A lysine on a helix of the CRISPR system Cms protein Csm2 marked this site, lying beside a patch of leucines and a proline and meeting two light-chain asparagines of the starting antibody Fv.

Target sequence: MAQPRQQDQRRGRENQPPRQWVDDFDPKWIQKGIDKTGISFCEKFGKFLKEQNLSSSQIRNVFGELKRIQMKGFESEKTAFLLLKPKMSYAVSREGKESLKELSKVFNKAYDAVDTESDNGTTHFNNLVDFMESVLAYHKAYGGK

Starting Fv: VH: EVQLQQSGAELVKPGASVKLSCTASGFTITSRKIHWVKQRPEKGLEWIGRINSFDGDTKYDPKFQDKATITADTSSNTAYLQLSSLTSEDTAVYYCAGLNFSGFDYWGQGTTLTVSS VL: DIQMTQSPASLSASVGETVTITCRASGNIFANLAWYQQKQGKSPQLLVYNALLLEDGVPSRFSGSGSGTQYSLKINSLQPEDFGSYYCQHGTSGRATFGGGTKLEIK

In silico complex, binder last:
Amino acid sequence: MAQPRQQDQRRGRENQPPRQWVDDFDPKWIQKGIDKTGISFCEKFGKFLKEQNLSSSQIRNVFGELKRIQMKGFESEKTAFLLLKPKMSYAVSREGKESLKELSKVFNKAYDAVDTESDNGTTHFNNLVDFMESVLAYHKAYGGK
Amino acid sequence: EVQLQQSGAELVKPGASVKLSCTASGFTITSRKIHWVKQRPEKGLEWIGRINSFDGDTKYDPKFQDKATITADTSSNTAYLQLSSLTSEDTAVYYCAGLNFSGFDYWGQGTTLTVSS
Amino acid sequence: DIQMTQSPASLSASVGETVTITCRASGNIFANLAWYQQKQGKSPQLLVYNALLLEDGVPSRFSGSGSGTQYSLKINSLQPEDFGSYYCQHGTSGRATFGGGTKLEIK
Repeated sequence: MAQPRQQDQRRGRENQPPRQWVDDFDPKWIQKGIDKTGISFCEKFGKFLKEQNLSSSQIRNVFGELKRIQMKGFESEKTAFLLLKPKMSYAVSREGKESLKELSKVFNKAYDAVDTESDNGTTHFNNLVDFMESVLAYHKAYGGK
Repeated sequence: EVQLQQSGAELVKPGASVKLSCTASGFTITSRKIHWVKQRPEKGLEWIGRINSFDGDTKYDPKFQDKATITADTSSNTAYLQLSSLTSEDTAVYYCAGLNFSGFDYWGQGTTLTVSS
Repeated sequence: DIQMTQSPASLSASVGETVTITCRASGNIFANLAWYQQKQGKSPQLLVYNALLLEDGVPSRFSGSGSGTQYSLKINSLQPEDFGSYYCQHGTSGRATFGGGTKLEIK
């Protein structure tokens, strides 16, 4: 699995954006369930977020709402799920931290893979929760807890 | 580098069909839904439809449901737009675009279709 | 389906001015909104996604705002290269709908 990296610096404006973490995300991890490649992505991404000083509280806020929706039942909490996107956009627009921006891109791609109008919506949602749990678990593991 | 390269301009007669192509490089079309957008001269953008090339699922705007057929060939990394029963109303530039988040971050260069007797 | 109403249809402004273009959705679109710039003879280019987030490489004088059914694109301190057409778009994984567009012309 490829990781994003910066291109070699050139004179003037940067016109070769580095490959980002979101470019390695695969929607099948949400639609079909996480596989070994997806778990490897979560480990590398969790480590990256820790190394970039993304605090556990910022990740915990997003994950906490996902768990609350899961505990109440996805089918009864679809509006709360829909409100996660504007909440994430607002948080990123206000904070401006690059690691939060990276997290938001990955989260939004995973989020967009949940088909809220499909019979499979609850399955997609549960897979989103599994994906985020894996990212959080690795983020904590590299923080020395 | 991500690019969407579209097929060249077409001049066709009313009643005919045409098949436009959109080839991706720098990503696989299974990783993005490919959308098609129509723009008539001096007009705005109209969404035609899209394909999820992973499973072949398609959706169309109702006014294009009987006009357009969107397909994909993952082995050539190419999406297609077929337009049938062409009329002068089909004269336009046609774009393919890759969806990311709520928006299209990559657009093809456009294919000009002219329907003229 | 969601309808998008964009205003104004045309706008004249001078270099250095600040302008605002608005989009109204017929129902809550939960920040599933994007803004595009299209210069004459060119493909549209993404400016803002998810209502508020600036696409990489877009100058910071562009900003998106809004929630629910009301959204805006603001361009501070217009530059000569900012003149052209602007579109909002509602889009989810299944569908997209464009606003009618705004032609931004030099005064």

All structures, and every gain, loss or lack of change, were computed rather than measured. Numbering runs sequentially along each chain, and residues without a heavy-chain or light-chain label belong to the target.

## Candidate 1: heavy-chain F101W

Heavy-chain F101, in CDR-H3, rested against V22, K105 and N108. Replacing it with tryptophan was predicted to be severely damaging. The pose shifted and the indole only grazed K85, N108 and D112, suggesting that it was too bulky for the original niche.

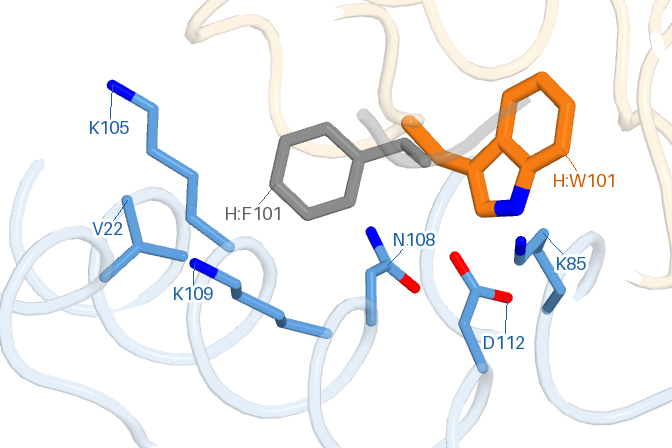
Heavy-chain F101W is shown near V22, K105 and N108, with the old side chain gray, the new one orange and target residues blue. Only one of the repeated predictions is pictured each time, with dashes for its possible hydrogen bonds; the discussion ignores those that don't recur across predictions.

## Candidate 2: heavy-chain R32Y

In CDR-H1, heavy-chain R32 sat near the similarly charged K109. Tyrosine was predicted to be tolerated, with no gain, and was not kept. It hydrogen-bonded to D23 and lay against K109, but the pose shifted and heavy-chain F101 left N108, perhaps cancelling any benefit.

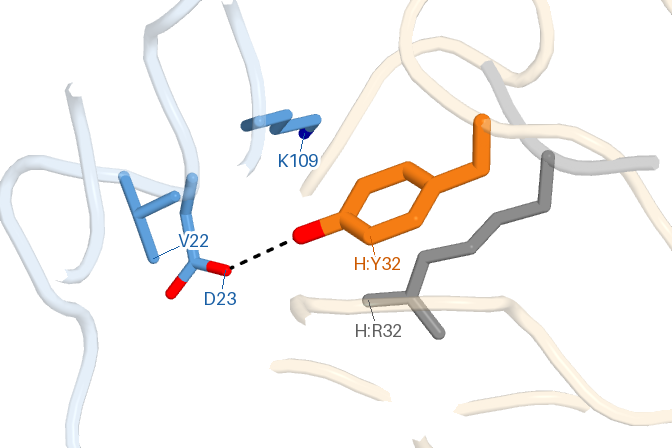
Heavy-chain R32Y is shown with V22, D23 and K109.

## Candidate 3: light-chain F30V

Light-chain F30, in CDR-L1, covered L82 and L83. With valine, the modelled interaction got much weaker. No reliable pose emerged, so the reason is uncertain, but valine may have been too short to cover this hydrophobic patch.

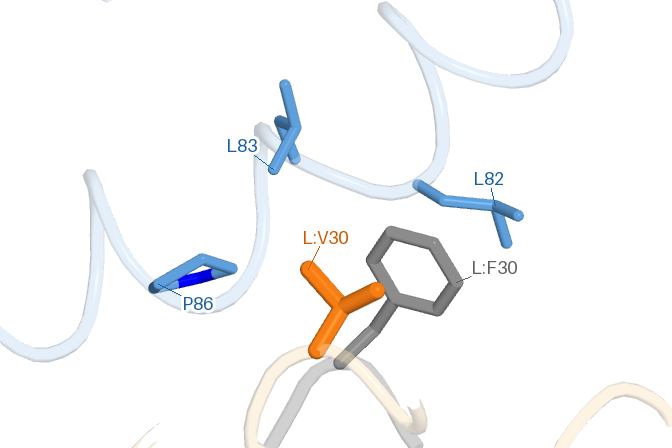
Light-chain F30V is shown with L82, L83 and P86.

## Candidate 4: heavy-chain N100Y

Heavy-chain N100, in CDR-H3, only brushed K109. A tyrosine here was predicted to impair binding. It leaned on V22 and hydrogen-bonded to D23, added contacts that did not explain the decline.

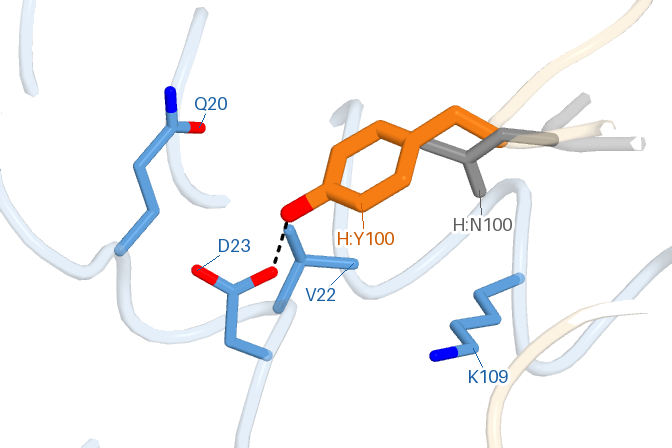
Heavy-chain N100Y appears beside Q20, V22, D23 and K109.

## Candidate 5: heavy-chain F101Y

This substitution added a hydroxyl to the ring that touched V22, K105 and N108. It was predicted to be advantageous and entered the working design. Tyrosine kept V22 and K105, while heavy-chain F54 reached Q31 and heavy-chain N100 hydrogen-bonded to D23. These gains elsewhere may have outweighed the lost N108 contact and a new approach of light-chain D56 to the acidic E98.

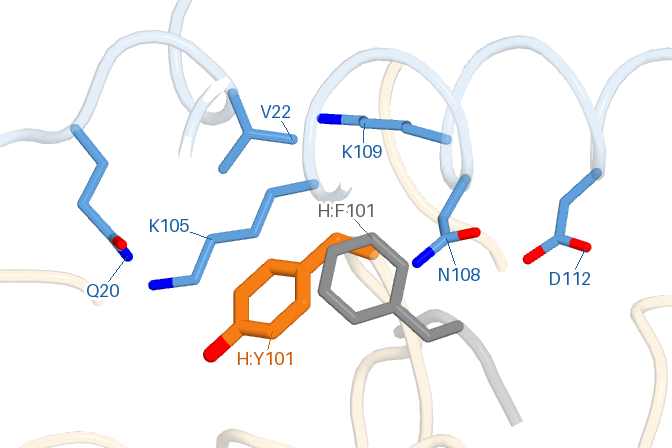
Heavy-chain F101Y appears beside V22, K105 and N108.

## Candidate 6: heavy-chain N100D, light-chain N32Q

Heavy-chain N100 now hydrogen-bonded to D23 and K109, and light-chain N32, in CDR-L1, touched and hydrogen-bonded to K85. Changing both made the modelled interaction far weaker. The aspartate formed a salt bridge with K109 but sat near the negative D23, and the longer glutamine touched K85 without the hydrogen bond. Either defect could have contributed.

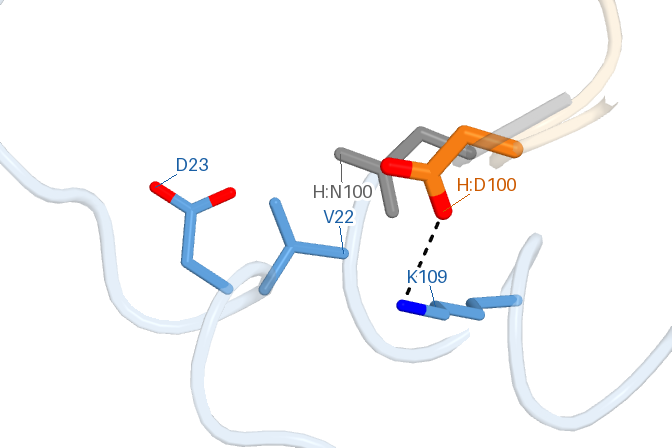
Heavy-chain N100D is drawn with V22, D23 and K109.

## Candidate 7: light-chain N50L and L53K

In CDR-L2, light-chain N50 lay against K85 and made a backbone hydrogen bond with S89, while light-chain L53 covered S89, V92 and S93. The pair of substitutions was predicted to impair binding severely. The antibody took a different pose, where leucine grazed K109 and lysine found no lasting partner. Exchanging polar and hydrophobic character probably spoiled the fit to this helix.

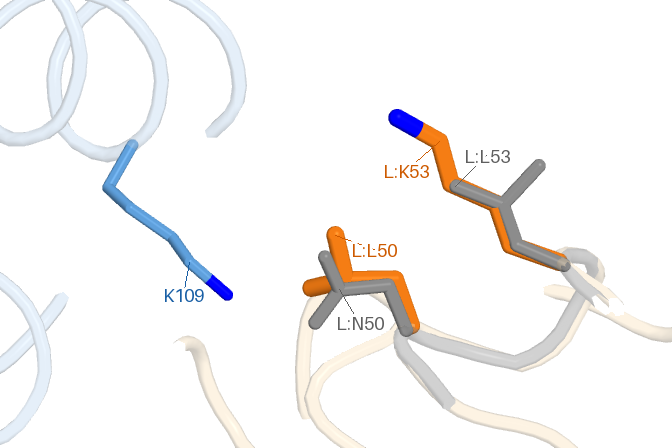
Light-chain N50L and L53K are shown with K109, the old binder superimposed on the new pose.

## Candidate 8: heavy-chain N100Y, light-chain L52I

Heavy-chain N100 linked D23 and K109, and light-chain L52, in CDR-L2, rested on S89, Y90 and S93. Together these substitutions were predicted to be highly damaging. There was no trustworthy pose to explain why. The tyrosine had been unfavorable in candidate 4, but the isoleucine's share remained unknown.

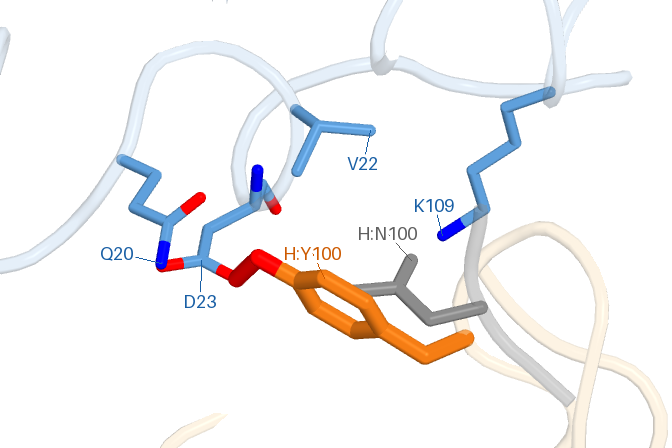
Heavy-chain N100Y is drawn with Q20, V22, D23 and K109.

## Candidate 9: light-chain L53S and L54D

Light-chain L53 covered S89, V92 and S93, and its CDR-L2 neighbor, light-chain L54, made a backbone hydrogen bond with K101. The modelled interaction got weaker when both were replaced. In the different pose that resulted, neither new residue held a steady contact, possibly because the loop had lost the hydrophobic surface that seated it.

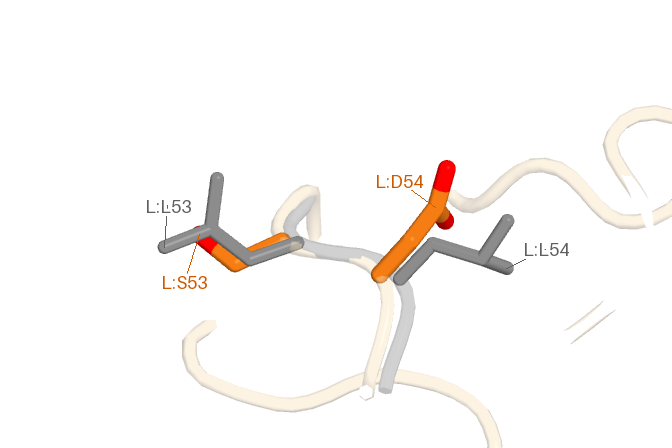
Light-chain L53S and L54D are shown with the old binder superimposed on the new pose and no target residue near enough to draw.

## Candidate 10: light-chain L53F

Here phenylalanine replaced the leucine lying on S89, V92 and S93. The change was predicted to be very damaging. The ring kept those partners, and heavy-chain S102 gained a hydrogen bond to N108, but the pose shifted. Light-chain A31 left P86, and light-chain N50 and L52 lost their contacts with S89. The larger ring probably levered its neighbors off the helix.

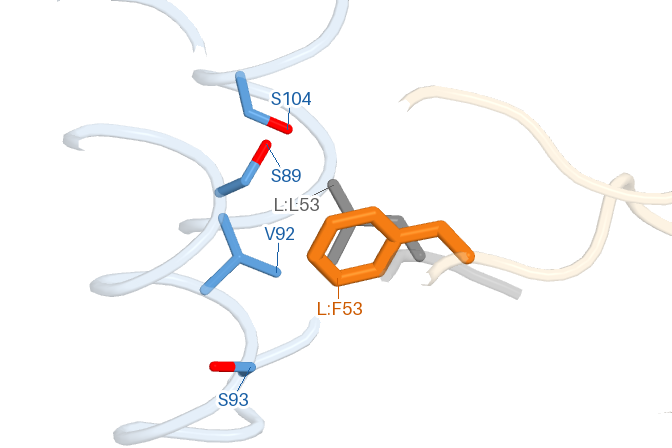
Light-chain L53F appears beside S89, V92, S93 and S104.

## Candidate 11: heavy-chain N100D

The asparagine that hydrogen-bonded to D23 and K109 became aspartate, this time alone. The modelled interaction got much weaker. Despite a salt bridge with K109, the pose shifted and heavy-chain F54 lost Q31, with repulsion from nearby D23 the likely cause. This substitution could therefore have accounted for candidate 6 by itself.

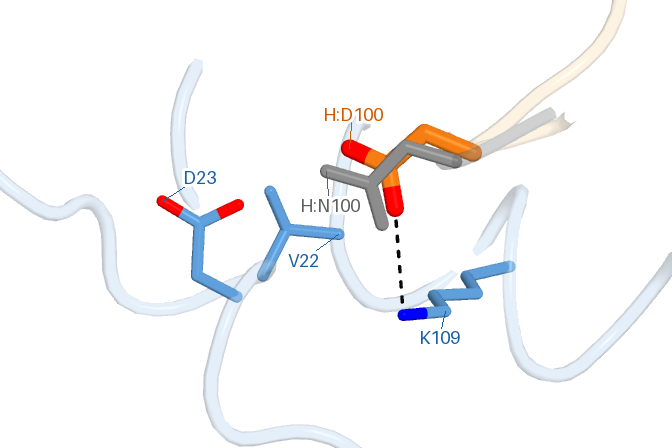
Heavy-chain N100D is shown with V22, D23 and K109.

## Candidate 12: heavy-chain R32M and D55N

In the working design, heavy-chain R32 formed a salt bridge with D23 while close to K109, and heavy-chain D55, in CDR-H2, skimmed Q31. The substitutions were predicted to be tolerated, changing little, and were not carried forward. Methionine made no stable contact, asparagine still skimmed Q31, and heavy-chain Y106 gained a hydrogen bond to D23. Losing an attraction and a repulsion together may have evened out.

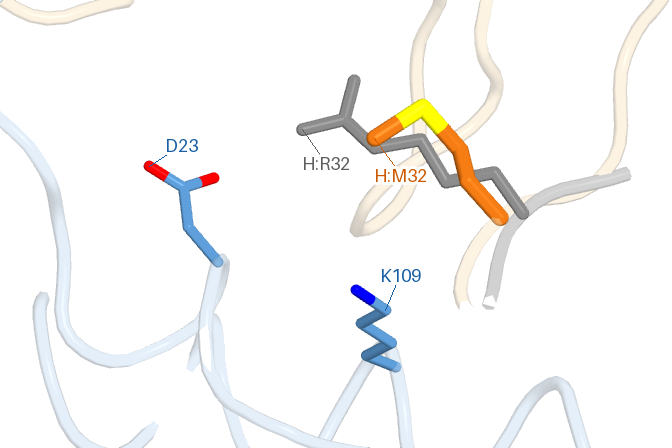
Heavy-chain R32M is drawn with D23 and K109.

## Candidate 13: heavy-chain S31N and F54V

Heavy-chain S31, in CDR-H1, made a backbone hydrogen bond with K109, and heavy-chain F54, in CDR-H2, lay on K28, Q31 and K32. The pair was predicted to improve binding, and both joined the working design. Asparagine hydrogen-bonded to K109 and to the backbone of D23 and F25. Valine kept the ring's partners, while heavy-chain N52 and D55 gained hydrogen bonds to Q31. The amide's longer reach or a closer approach allowed by valine could have helped, but neither was tested alone.

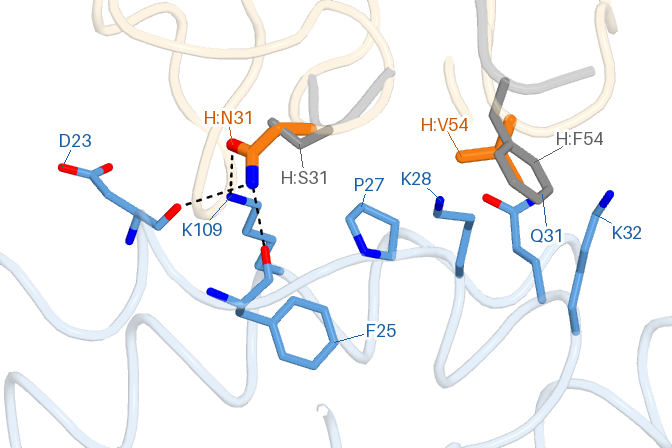
Heavy-chain S31N and F54V appear with D23, F25, K28, Q31, K32 and K109.

## Candidate 14: heavy-chain R32Y

Heavy-chain R32 still paired with D23 but no longer lay close to K109. In this setting, tyrosine was predicted to be damaging. A hydrogen bond replaced the salt bridge, heavy-chain N31 lost its bond to K109, and heavy-chain S102 lost one to K85 and a backbone bond with D112. Unlike in candidate 2, there was apparently a salt bridge to lose and no repulsion to relieve.

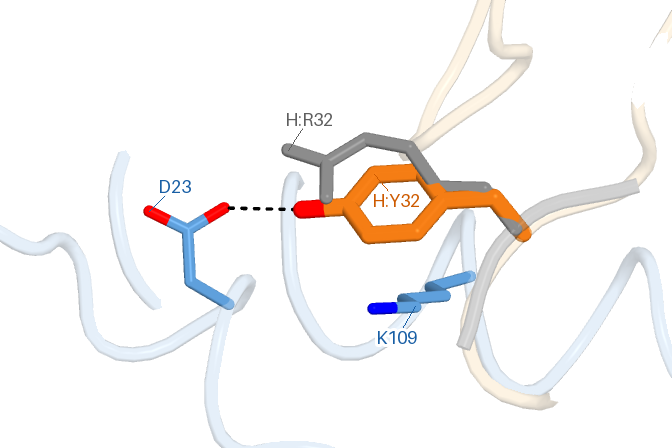
Heavy-chain R32Y appears beside D23 and K109.

## Candidate 15: heavy-chain Y101H, light-chain L54D

Heavy-chain Y101 rested on V22 and K105, and light-chain L54 made its backbone hydrogen bond with K101. With both replaced, the modelled interaction got weaker. Aspartate kept that bond, but histidine lost V22 and light-chain N50 came away from K85. The smaller, more polar ring may have been responsible, though the aspartate's effect was not isolated.

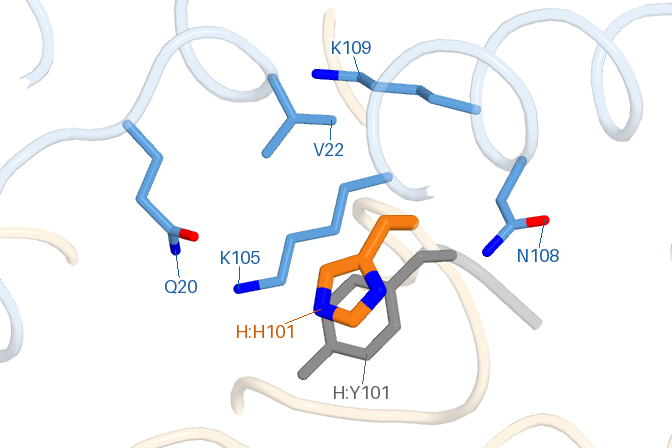
Heavy-chain Y101H is shown with V22, K105 and N108.

## The final design and what the predictions favored

Candidate 13 was the best overall, carrying heavy-chain S31N, F54V and F101Y, and its modelled interaction was far stronger than that of the starting Fv.

Final Fv: VH: EVQLQQSGAELVKPGASVKLSCTASGFTITNRKIHWVKQRPEKGLEWIGRINSVDGDTKYDPKFQDKATITADTSSNTAYLQLSSLTSEDTAVYYCAGLNYSGFDYWGQGTTLTVSS VL: DIQMTQSPASLSASVGETVTITCRASGNIFANLAWYQQKQGKSPQLLVYNALLLEDGVPSRFSGSGSGTQYSLKINSLQPEDFGSYYCQHGTSGRATFGGGTKLEIK

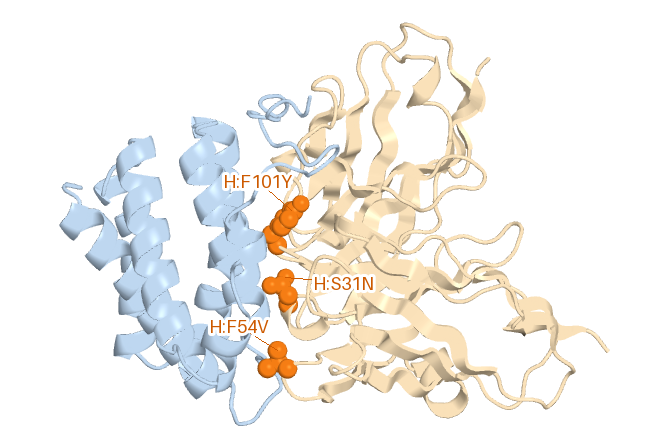
The final complex is shown with the target pale blue, the binder pale orange and the side chains that differ from the start as orange spheres.

Along the target stretch from L82 to S93, the predictions favored the original light chain: an aromatic ring at light-chain 30 over L82 and L83, and leucine at light-chain 53 against S89, V92 and S93. Light-chain N32 and N50 held K85, although each was changed only alongside another substitution.

In the heavy chain, they favored tyrosine at position 101 against V22 and K105, a neutral asparagine at 100 between the opposite charges of D23 and K109, and arginine at 32 once it paired with D23 clear of K109. Asparagine at heavy-chain 31 and valine at heavy-chain 54 were favored as a pair.

The predictions argued against tryptophan at heavy-chain 101, aspartate or tyrosine at heavy-chain 100, valine at light-chain 30 and phenylalanine at light-chain 53. Every combination that added a charge to CDR-L2 also fared poorly.